The binder covers a stretch of β-sheet on the target, an (S)-ureidoglycine aminohydrolase cupin domain-containing protein, along with neighbouring loops and a short piece of helix. Aromatic and aliphatic side chains share this surface with charged ones, most of them acidic.

The target's sequence: MTTPNFLSVDTDSVEPEAGAPAPDRLISGDPKFRTWNVEERDGGLYAGIWESTPGKWRIVYDEWEFCHILSGVSVISEDGGEARTVRAGDSFVLRPGFKGSWEVLETTRKEYVIKL

The starting binder, a 124-residue nanobody: QVQLVESGGGLVQAGGSLRLSCAASGFKSRLGIIGWYRQAPGKQRELVAAIFSGGYTKYGDSVKGRFTISRGNAKNTVYLQMNSLSVEDTAVYYCARIDFFSVRSLLPNDADYWGQGTQVTVSS

The two are predicted to dock like this:
């Protein structure tokens, strides 16, 4: 499973932290987050699994994030730009300066790598 | 159940130093960001410094090079060392917790827990 130089990223190794969008970021619905933050390293590096129930909220990124969708359906929209539907198997990057919204149509789970 | 308690504020002469402490308790997870924010009279609350659970730090532009945020040995206490203070640093300083994964920013409105605040007054 996990050894000193090998770390499994899964929902079994840590307890999830519950969350939700800040009230002034919420656009619609009542999304509930769960985050399994499995790896945290010096220099602002994170890896784990995140999940949200349906809803829509505003996102503003100061970080770099790689996302791989494990399940569900979400729509990611950039201010002044395109809306993109993402589903299981899709991978994408959100870069510092991204502003827009994340809408969960069907409960979405993703793996992530975040660099601050 | 969740508490953030600031201490260490007071009156200090310009050019001086002061160290603020934030004691955090009641959190079930060590995840999250502990930050210092300040509000001067008539101004909006602004980020001063933040420290992430893994040790990554971030500073407001007006305090870079003068202020240092750190964690204590017990890891439930966060310090703000403030050097080279000027009258423009006079404000109420607040300790706050941000769940980074819920909000993806360090704006004051994104904090989910606040301390009571501690006054820092810098005299000329």
């Amino acid at each position: 499973m996990t050894t000193p130089n090998f770390l499994s990223v899964d929902t079994d190794s840590v307890e999830p932290e519950a969350g939700a969008p800040a009230p002034d970021r919420l656009i619609s619905g009542d999304p509930k987050f769960r985050t399994w933050n499995v790896e945290e390293r010096d220099g602002g590096l994170y890896a784990g699994i995140w999940e949200s129930t349906p809803g829509k909220w505003r996102i503003v990124y100061d970080e770099w994030e790689f996302c791989h969708i494990l399940s569900g359906v979400s729509v990611i929209s950039e201010d002044g730009g395109e809306a993109r539907t993402v589903r299981a198997g899709d991978s994408f990057v959100l870069r510092p300066g991204f502003k827009g919204s994340w809408e969960v149509l069907e409960t979405t789970r993703k793996e992530y790598v975040i660099k601050l | 159940q969740v508490q953030l308690v600031e201490s260490g504020g007071g009156l200090v002469q310009a050019g001086g130093s002061l160290r603020l402490s934030c004691a955090a308790s009641g959190f079930k997870s060590r995840l999250g960001i502990i930050g210092w924010y300040r509000q001067a009279p008539g101004k909006q609350r602004e980020l001063v410094a933040a420290i992430f659970s893994g040790g990554y730090t971030k500073y407001g532009d007006s305090v870079k090079g003068r202020f240092t945020i750190s964690r204590g040995n017990a890891k439930n206490t966060v310090y703000l060392q403030m050097n080279s203070l000027s009258v423009e640093d006079t404000a109420v300083y607040y300790c706050a917790r941000i769940d980074f994964f819920s909000v993806r920013s360090l704006l004051p409105n994104d904090a989910d827990y606040w301390g009571q605040g501690t006054q820092v007054t810098v005299s000329s």

All structures and binding effects here are computed, and none has been measured. Numbering runs sequentially along each chain and follows no antibody scheme. Every swap is in the binder, and residues are the binder's unless assigned to the target.

At the start, CDR1 lies against target Glu17, and CDR2 reaches target Glu40, Asp62 and Leu116. CDR3 lays Phe100 and Phe101 across the sheet and extends to target Arg25 in the helix. This design is the first running best.

A binder with isoleucine in place of Leu31 and alanine in place of Ser102 is a weaker predicted hit than the running best. Leu31 normally rests on target Glu17 and Asn37, while Ser102 hydrogen-bonds to the backbone of target Ala20. Losing the serine hydroxyl may matter, but the mutant has no reliable placement to confirm it.

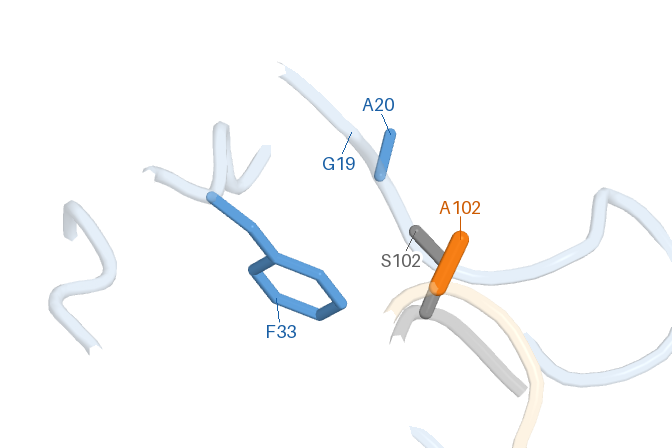
Alanine (orange) in place of Ser102 (gray), with target Gly19, Ala20 and Phe33 (blue). Dashes in these pictures mark polar contacts in a single prediction; the text goes by what most predictions agree on, which may be fewer bonds.

The expected effect on affinity of arginine in place of Ser102 and valine in place of Ser105 is beneficial. Arg102 keeps the bond to target Ala20 and trades contact with target Phe33 for target Pro21 and Ala22. Ser105 only grazes target Arg25, whereas valine settles against target Val60. Added nonpolar contact plausibly helps, although Arg104 loses its salt bridge to target Glu65. Both swaps carry forward.

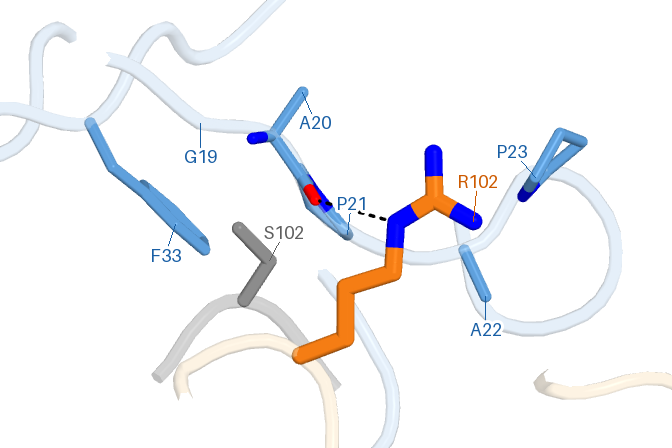
Arginine in place of Ser102, beside target Ala20, Pro21, Ala22 and Phe33.

For histidine in place of Tyr56 and proline in place of Phe100, the predicted outcome is a large loss of affinity. Tyr56 covers target Gly44 and Leu116, and Phe100 meets target Tyr46, Ile114 and Leu116. No convincing complex emerges, perhaps because both replacements offer less hydrophobic surface and proline also constrains the backbone.

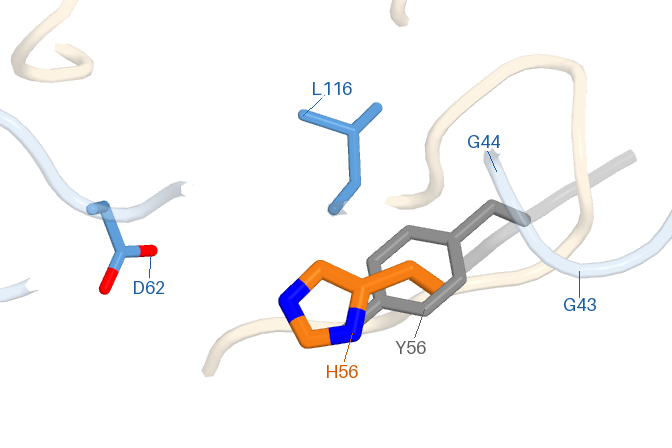
Histidine in place of Tyr56, near target Gly43, Gly44 and Leu116.

Asparagine in place of Arg30 with tyrosine in place of Phe101 is flagged as probably far looser than the running best. Arg30 merely brushes target Glu17, while Phe101 sits on target Thr35 and Tyr112. The mutant's position is uncertain, so the contacts cannot say which swap does the harm.

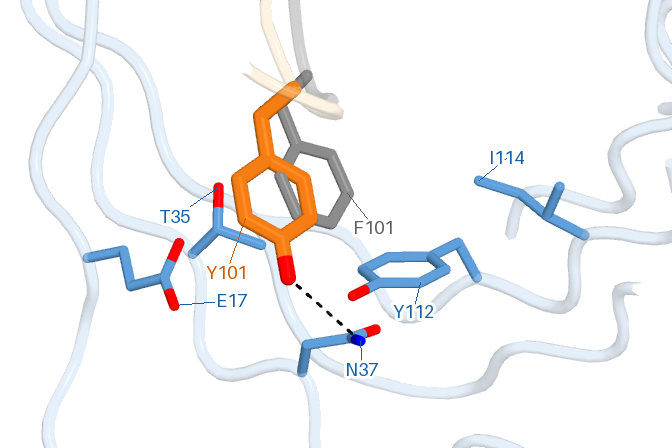
Tyrosine in place of Phe101, near target Thr35, Asn37 and Tyr112.

With tyrosine in place of Arg102 and glycine in place of Arg104, the modelled interaction gains strength over the running best. Tyr102 hydrogen-bonds to target Arg25 instead of target Ala20, and Gly104 gives up a salt bridge to target Glu63. Their neighbours rearrange: Val103 moves onto target Glu63 and Leu116, Val105 gains a backbone hydrogen bond to target Arg25, and Phe100 leaves target Ile114 and Leu116. Glycine's flexibility may allow this reseating. The mutant becomes the running best.

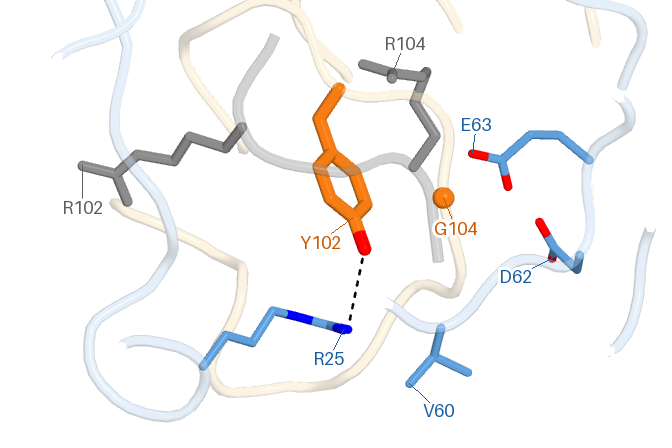
Tyrosine in place of Arg102 and glycine in place of Arg104, with target Arg25, Val60 and Glu63 and the old binder overlaid on the new pose.

Tyrosine in place of Phe52, arginine in place of Val103, and glycines in place of Leu107 and Asn109 bring predicted binding down. Tyr52 still meets target Leu116. Arg103 forms salt bridges to target Glu63 and Glu65, but gives up valine's contacts with target Tyr46, Ile114 and Leu116 as the binder shifts. Leu107 has little contact to lose, whereas Gly109 drops a hydrogen bond to target Asp24. The losses apparently outweigh the new charge pairs.

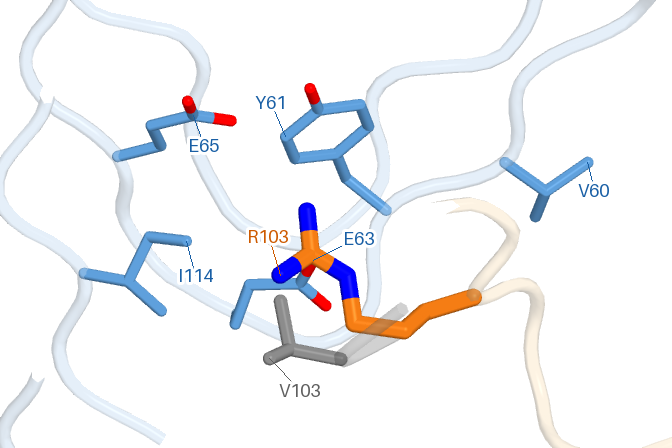
Arginine in place of Val103, near target Glu63, Glu65 and Ile114, with the old binder overlaid on the new pose.

A binder with glycine in place of Ser53, asparagine in place of Gly54, leucine in place of Phe100 and valine in place of Phe101 is a far weaker predicted hit. Ser53 and the Gly54 backbone both hydrogen-bond to target Glu40. Phe100 is only lightly engaged, but Phe101 spans target Thr35, Asn37, Tyr46 and Tyr112, more than valine is likely to cover. Disturbing both loops may be why no dependable pose appears.

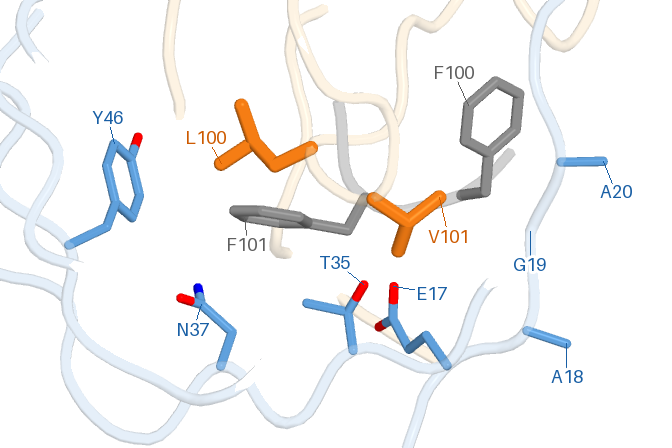
Valine in place of Phe101 and leucine in place of Phe100, near target Glu17, Thr35, Asn37 and Tyr46.

The computed effect on affinity of valine in place of both Leu31 and Gly54, isoleucine in place of Val105 and glutamate in place of Asp110 is severely detrimental. The binder shifts, and Ile105 finds backbone hydrogen bonds to target Val60 and Glu63. However, Val31 hardly reaches target Glu17 and Asn37, Val54 loses the backbone bond to target Glu40, and Glu110 loses the salt bridge to target Arg25 while lying near negatively charged target Asp24. The new contacts seem a poor exchange.

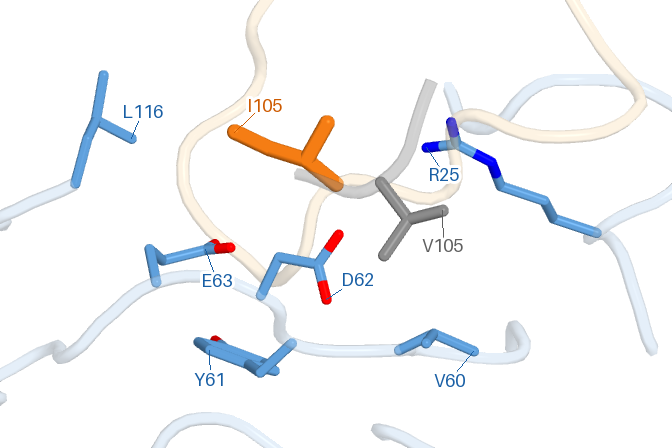
Isoleucine in place of Val105, beside target Arg25, Val60, Asp62 and Glu63.

For asparagine in place of Phe100 and glutamine in place of Asp110, the prediction is a large loss of affinity. Neutral glutamine cannot keep aspartate's salt bridge to target Arg25. Phe100 only skims target Glu17, Ala18 and Ala20, so its contacts explain little, and the mutant cannot be placed with confidence.

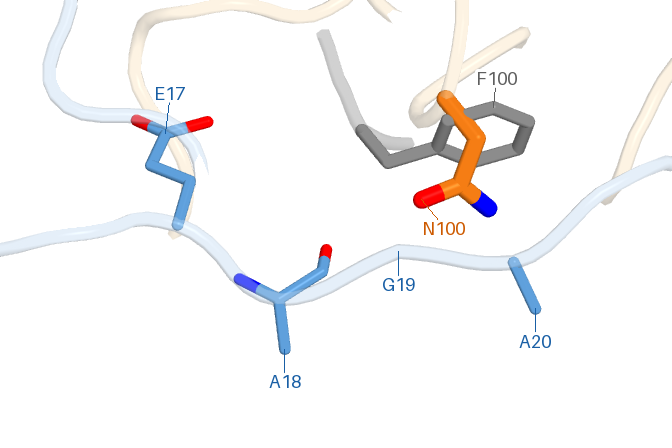
Asparagine in place of Phe100, near target Glu17 through Ala20, with the mutant overlaid on the earlier pose.

Leucine in place of Arg30, arginine in place of Ser53, aspartate in place of Tyr56 and tyrosine in place of Phe100 are flagged together as probably much looser. In the running best, Arg30 pairs with target Glu17, Ser53 bonds to target Glu40, and Tyr56 lies over target Gly43, Gly44 and Leu116. Replacing all three may explain the lack of a trustworthy complex.

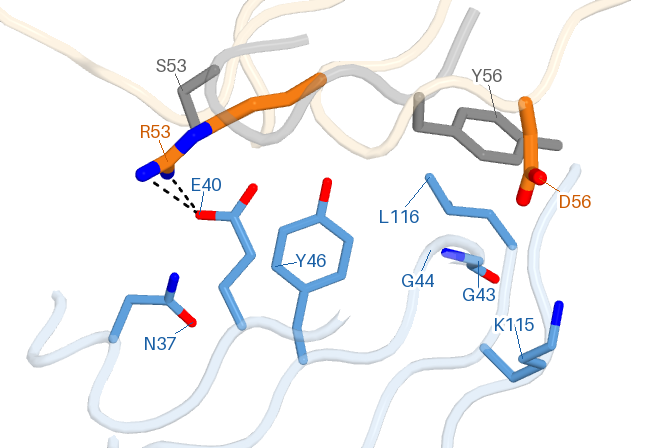
Aspartate in place of Tyr56 and arginine in place of Ser53, near target Glu40, Gly44 and Leu116.

With alanine in place of Gly32, tyrosine in place of Phe52, arginine in place of Val103 and glycine in place of Asn109, the modelled interaction loses strength. Position 32 makes no steady contact either way, and Tyr52 stays on target Leu116. Arg103 again trades hydrophobic packing for target Glu63 and Glu65, also bonding to target Tyr61 and approaching the like charge of target Lys110. Once more the binder shifts, losing the hydrogen bonds from Asn109 to target Asp24 and from Val105 to target Arg25. This suggests that the hold on the helix matters.

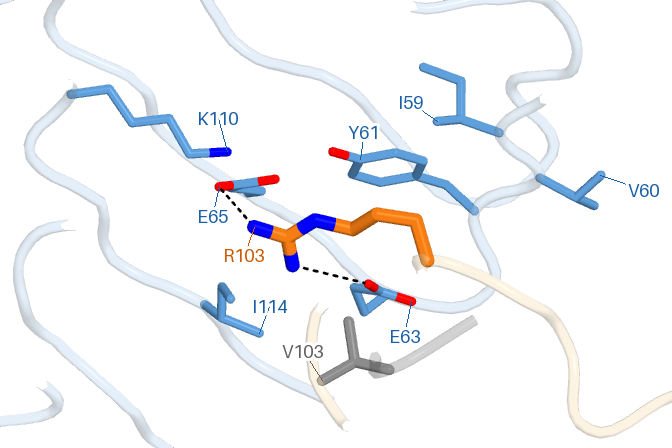
Arginine in place of Val103, near target Tyr61, Glu63, Glu65 and Lys110, with the old binder overlaid on the new pose.

Leucine in place of Arg30, isoleucine in place of Phe52, arginine in place of Phe100 and phenylalanine in place of Asn109 send predicted binding sharply down. Nonpolar side chains at 30 and 109 cannot supply the salt bridge to target Glu17 or the hydrogen bond to target Asp24, and position 52 loses its ring against target Leu116. Without a credible pose, the blame cannot be divided.

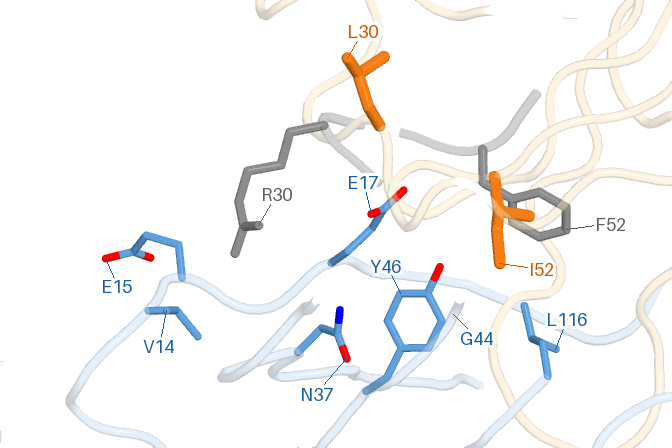
Isoleucine in place of Phe52 and leucine in place of Arg30, near target Glu17, Tyr46 and Leu116.

A binder with tyrosine in place of Arg30, serine in place of Gly54, lysine in place of Tyr56 and isoleucine in place of Phe101 is a much weaker predicted hit. The swaps alter partners of target Glu17 and Glu40, and remove rings resting on target Leu116 and Tyr112. The mutant finds no clear seat, and any of the four could contribute.

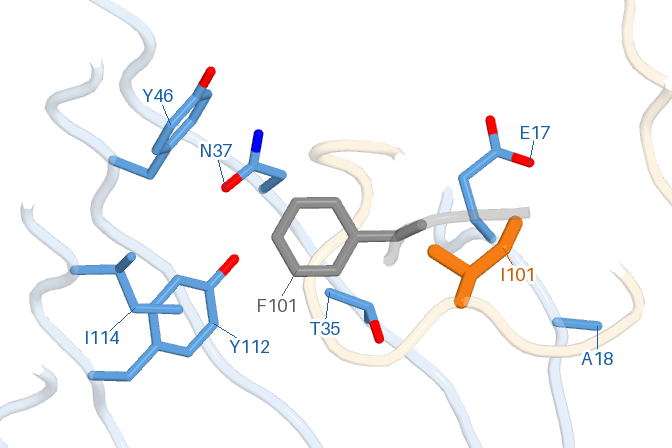
Isoleucine in place of Phe101, near target Thr35, Asn37, Tyr46 and Tyr112.

The expected effect on affinity of tyrosine in place of Phe52, proline in place of Asp99, and arginines in place of Tyr102 and Val103 is strongly beneficial. Tyr52 now touches target Tyr46 as well as Leu116. Arg102 recovers the bond to the backbone of target Ala20, and Arg103 bridges target Glu63 and Glu65 while keeping contact with target Ile114. Elsewhere, Arg97 pairs with target Glu17 and Arg30 with target Glu40, while Leu31 loses its packing.

Pro99 scarcely meets the target, but it may stiffen the loop, and it removes a negative charge near an acidic surface. Tyr52 and Arg103 also appear in two losing mutants, both lacking Asn109, so their value seems to depend on context. All four swaps carry forward.

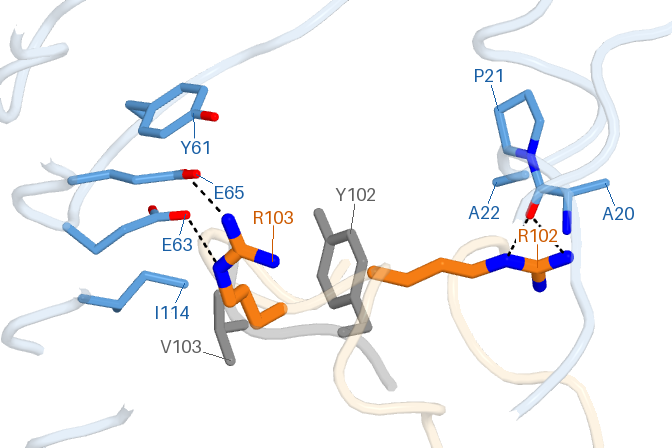
Arginines in place of Val103 and Tyr102, with target Ala20, Ala22, Glu63, Glu65 and Ile114.

For leucine in place of Tyr52 and threonine in place of Arg97, the predicted outcome is a large loss of affinity. Leu52 holds target Tyr46 but no longer reaches target Leu116, and short, neutral Thr97 loses the salt bridge to target Glu17. Either loss could be responsible.

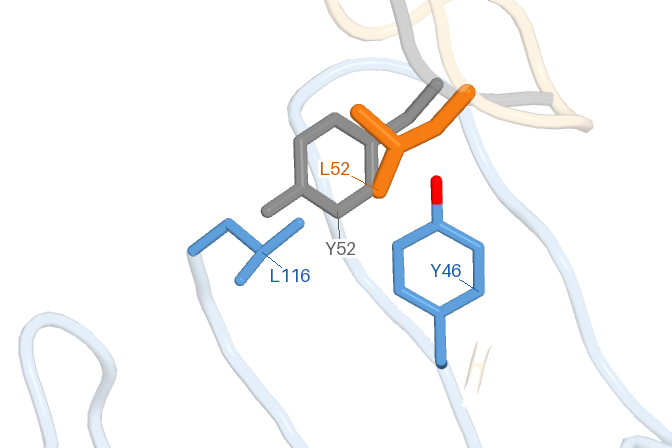
Leucine in place of Tyr52, beside target Tyr46 and Leu116.

Leucine in place of Gly55, aspartate in place of Tyr56, glutamine in place of Asn109 and serine in place of Asp110 are flagged as probably far looser than the running best. Position 55 remains marginal, and Asp56 still contacts target Gly44 and Leu116, though it brings negative charge to an acidic neighbourhood. Gln109 touches target Asp24 without the hydrogen bond, and Ser110 loses the salt bridge to target Arg25. A poorer hold on the helix is again a plausible cost.

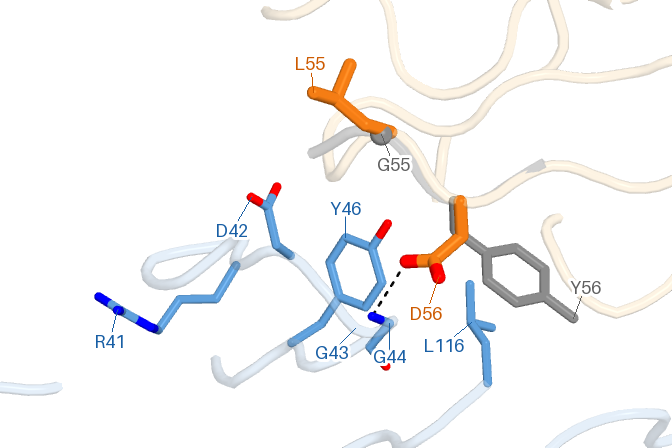
Aspartate in place of Tyr56 and leucine in place of Gly55, near target Asp42, Gly43, Gly44 and Leu116.

With tyrosine in place of Phe101 and leucine in place of Val105, the modelled interaction roughly keeps its strength. Phe101 by now lies over target Glu17, Ala18, Gly19, Phe33 and Thr35. Tyrosine occupies much the same patch, losing target Ala18 and Thr35, and Leu105 stays on target Val60. The earlier loss with Tyr101 may therefore reflect its partner swap or the ring's different seat. The running best is unchanged.

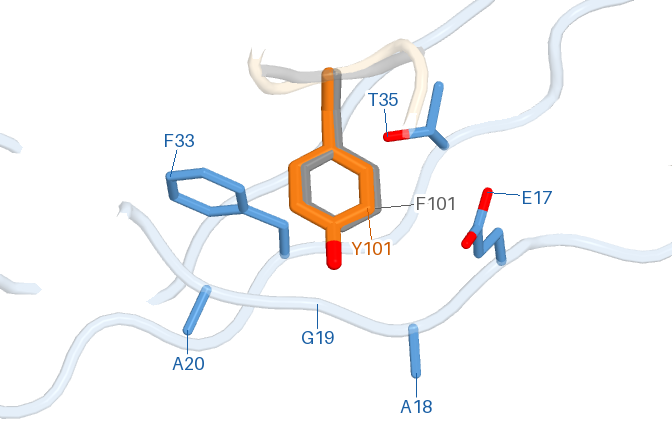
Tyrosine in place of Phe101, with target Glu17, Gly19, Phe33 and Thr35.

Lysine in place of Ser29 and tyrosine in place of Phe100 bring predicted binding down. Lys29 loses serine's hydrogen bond to target Glu17 and forms no salt bridge in return. Tyr100 retains target Asn37, Tyr46 and Tyr112 but loses target Ile114, so the added hydroxyl may fit this site less well. Neither swap is kept.

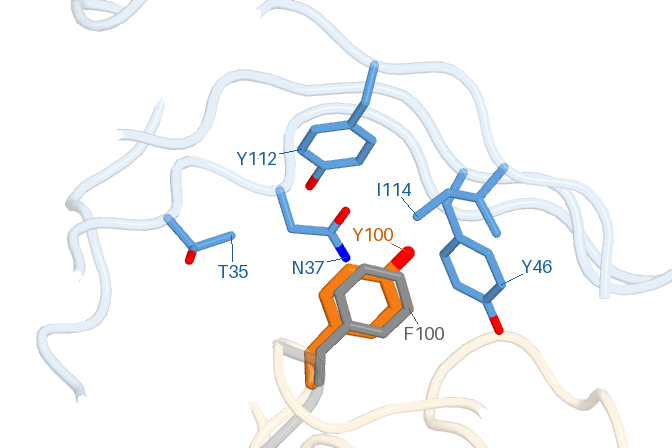
Tyrosine in place of Phe100, among target Asn37, Tyr46, Tyr112 and Ile114.

The overall best carries Tyr52, Pro99, Arg102, Arg103, Gly104 and Val105. It is predicted to bind far better than the start, with a confidently modelled interface.

Its sequence: QVQLVESGGGLVQAGGSLRLSCAASGFKSRLGIIGWYRQAPGKQRELVAAIYSGGYTKYGDSVKGRFTISRGNAKNTVYLQMNSLSVEDTAVYYCARIPFFRRGVLLPNDADYWGQGTQVTVSS

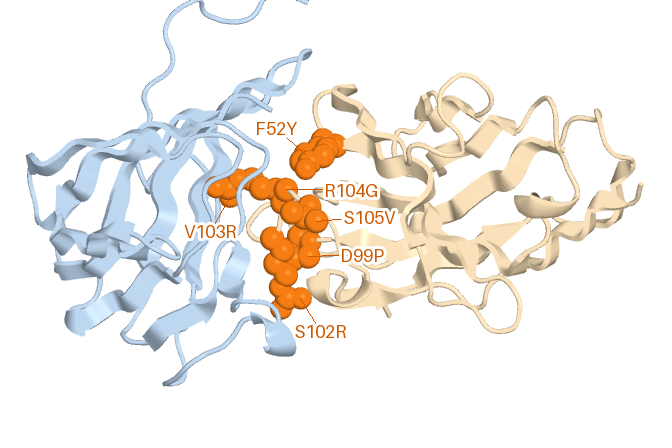
The final complex, with the target pale blue, the binder pale orange and side chains that differ from the start as orange spheres.

The predictions favor an aromatic centre surrounded by polar partners for the target's acids, though no swap here is tested alone. Phe100 belongs against target Tyr46, Tyr112 and Ile114, with phenylalanine or tyrosine at 101 over target Gly19 and Phe33. Tyr52 and Tyr56 cover target Leu116, and valine or leucine at 105 meets target Val60.

Around that centre, the favored arrangement pairs Arg97 and Ser29 with target Glu17, Arg30 and Ser53 with target Glu40, Lys58 with target Asp62, and Arg103 with target Glu63 and Glu65. Arg102 holds the backbone of target Ala20, while Asn109 and Asp110 hold target Asp24 and Arg25. Pro99 and Gly104 may shape the loop that presents the CDR3 side chains.

The predictions argue against replacing the central rings with aliphatic or strongly polar residues, enlarging Gly54, or stripping the arginines at 30 and 97. They also disfavor giving up the contacts with the target's helix, even in mutants that gain salt bridges elsewhere.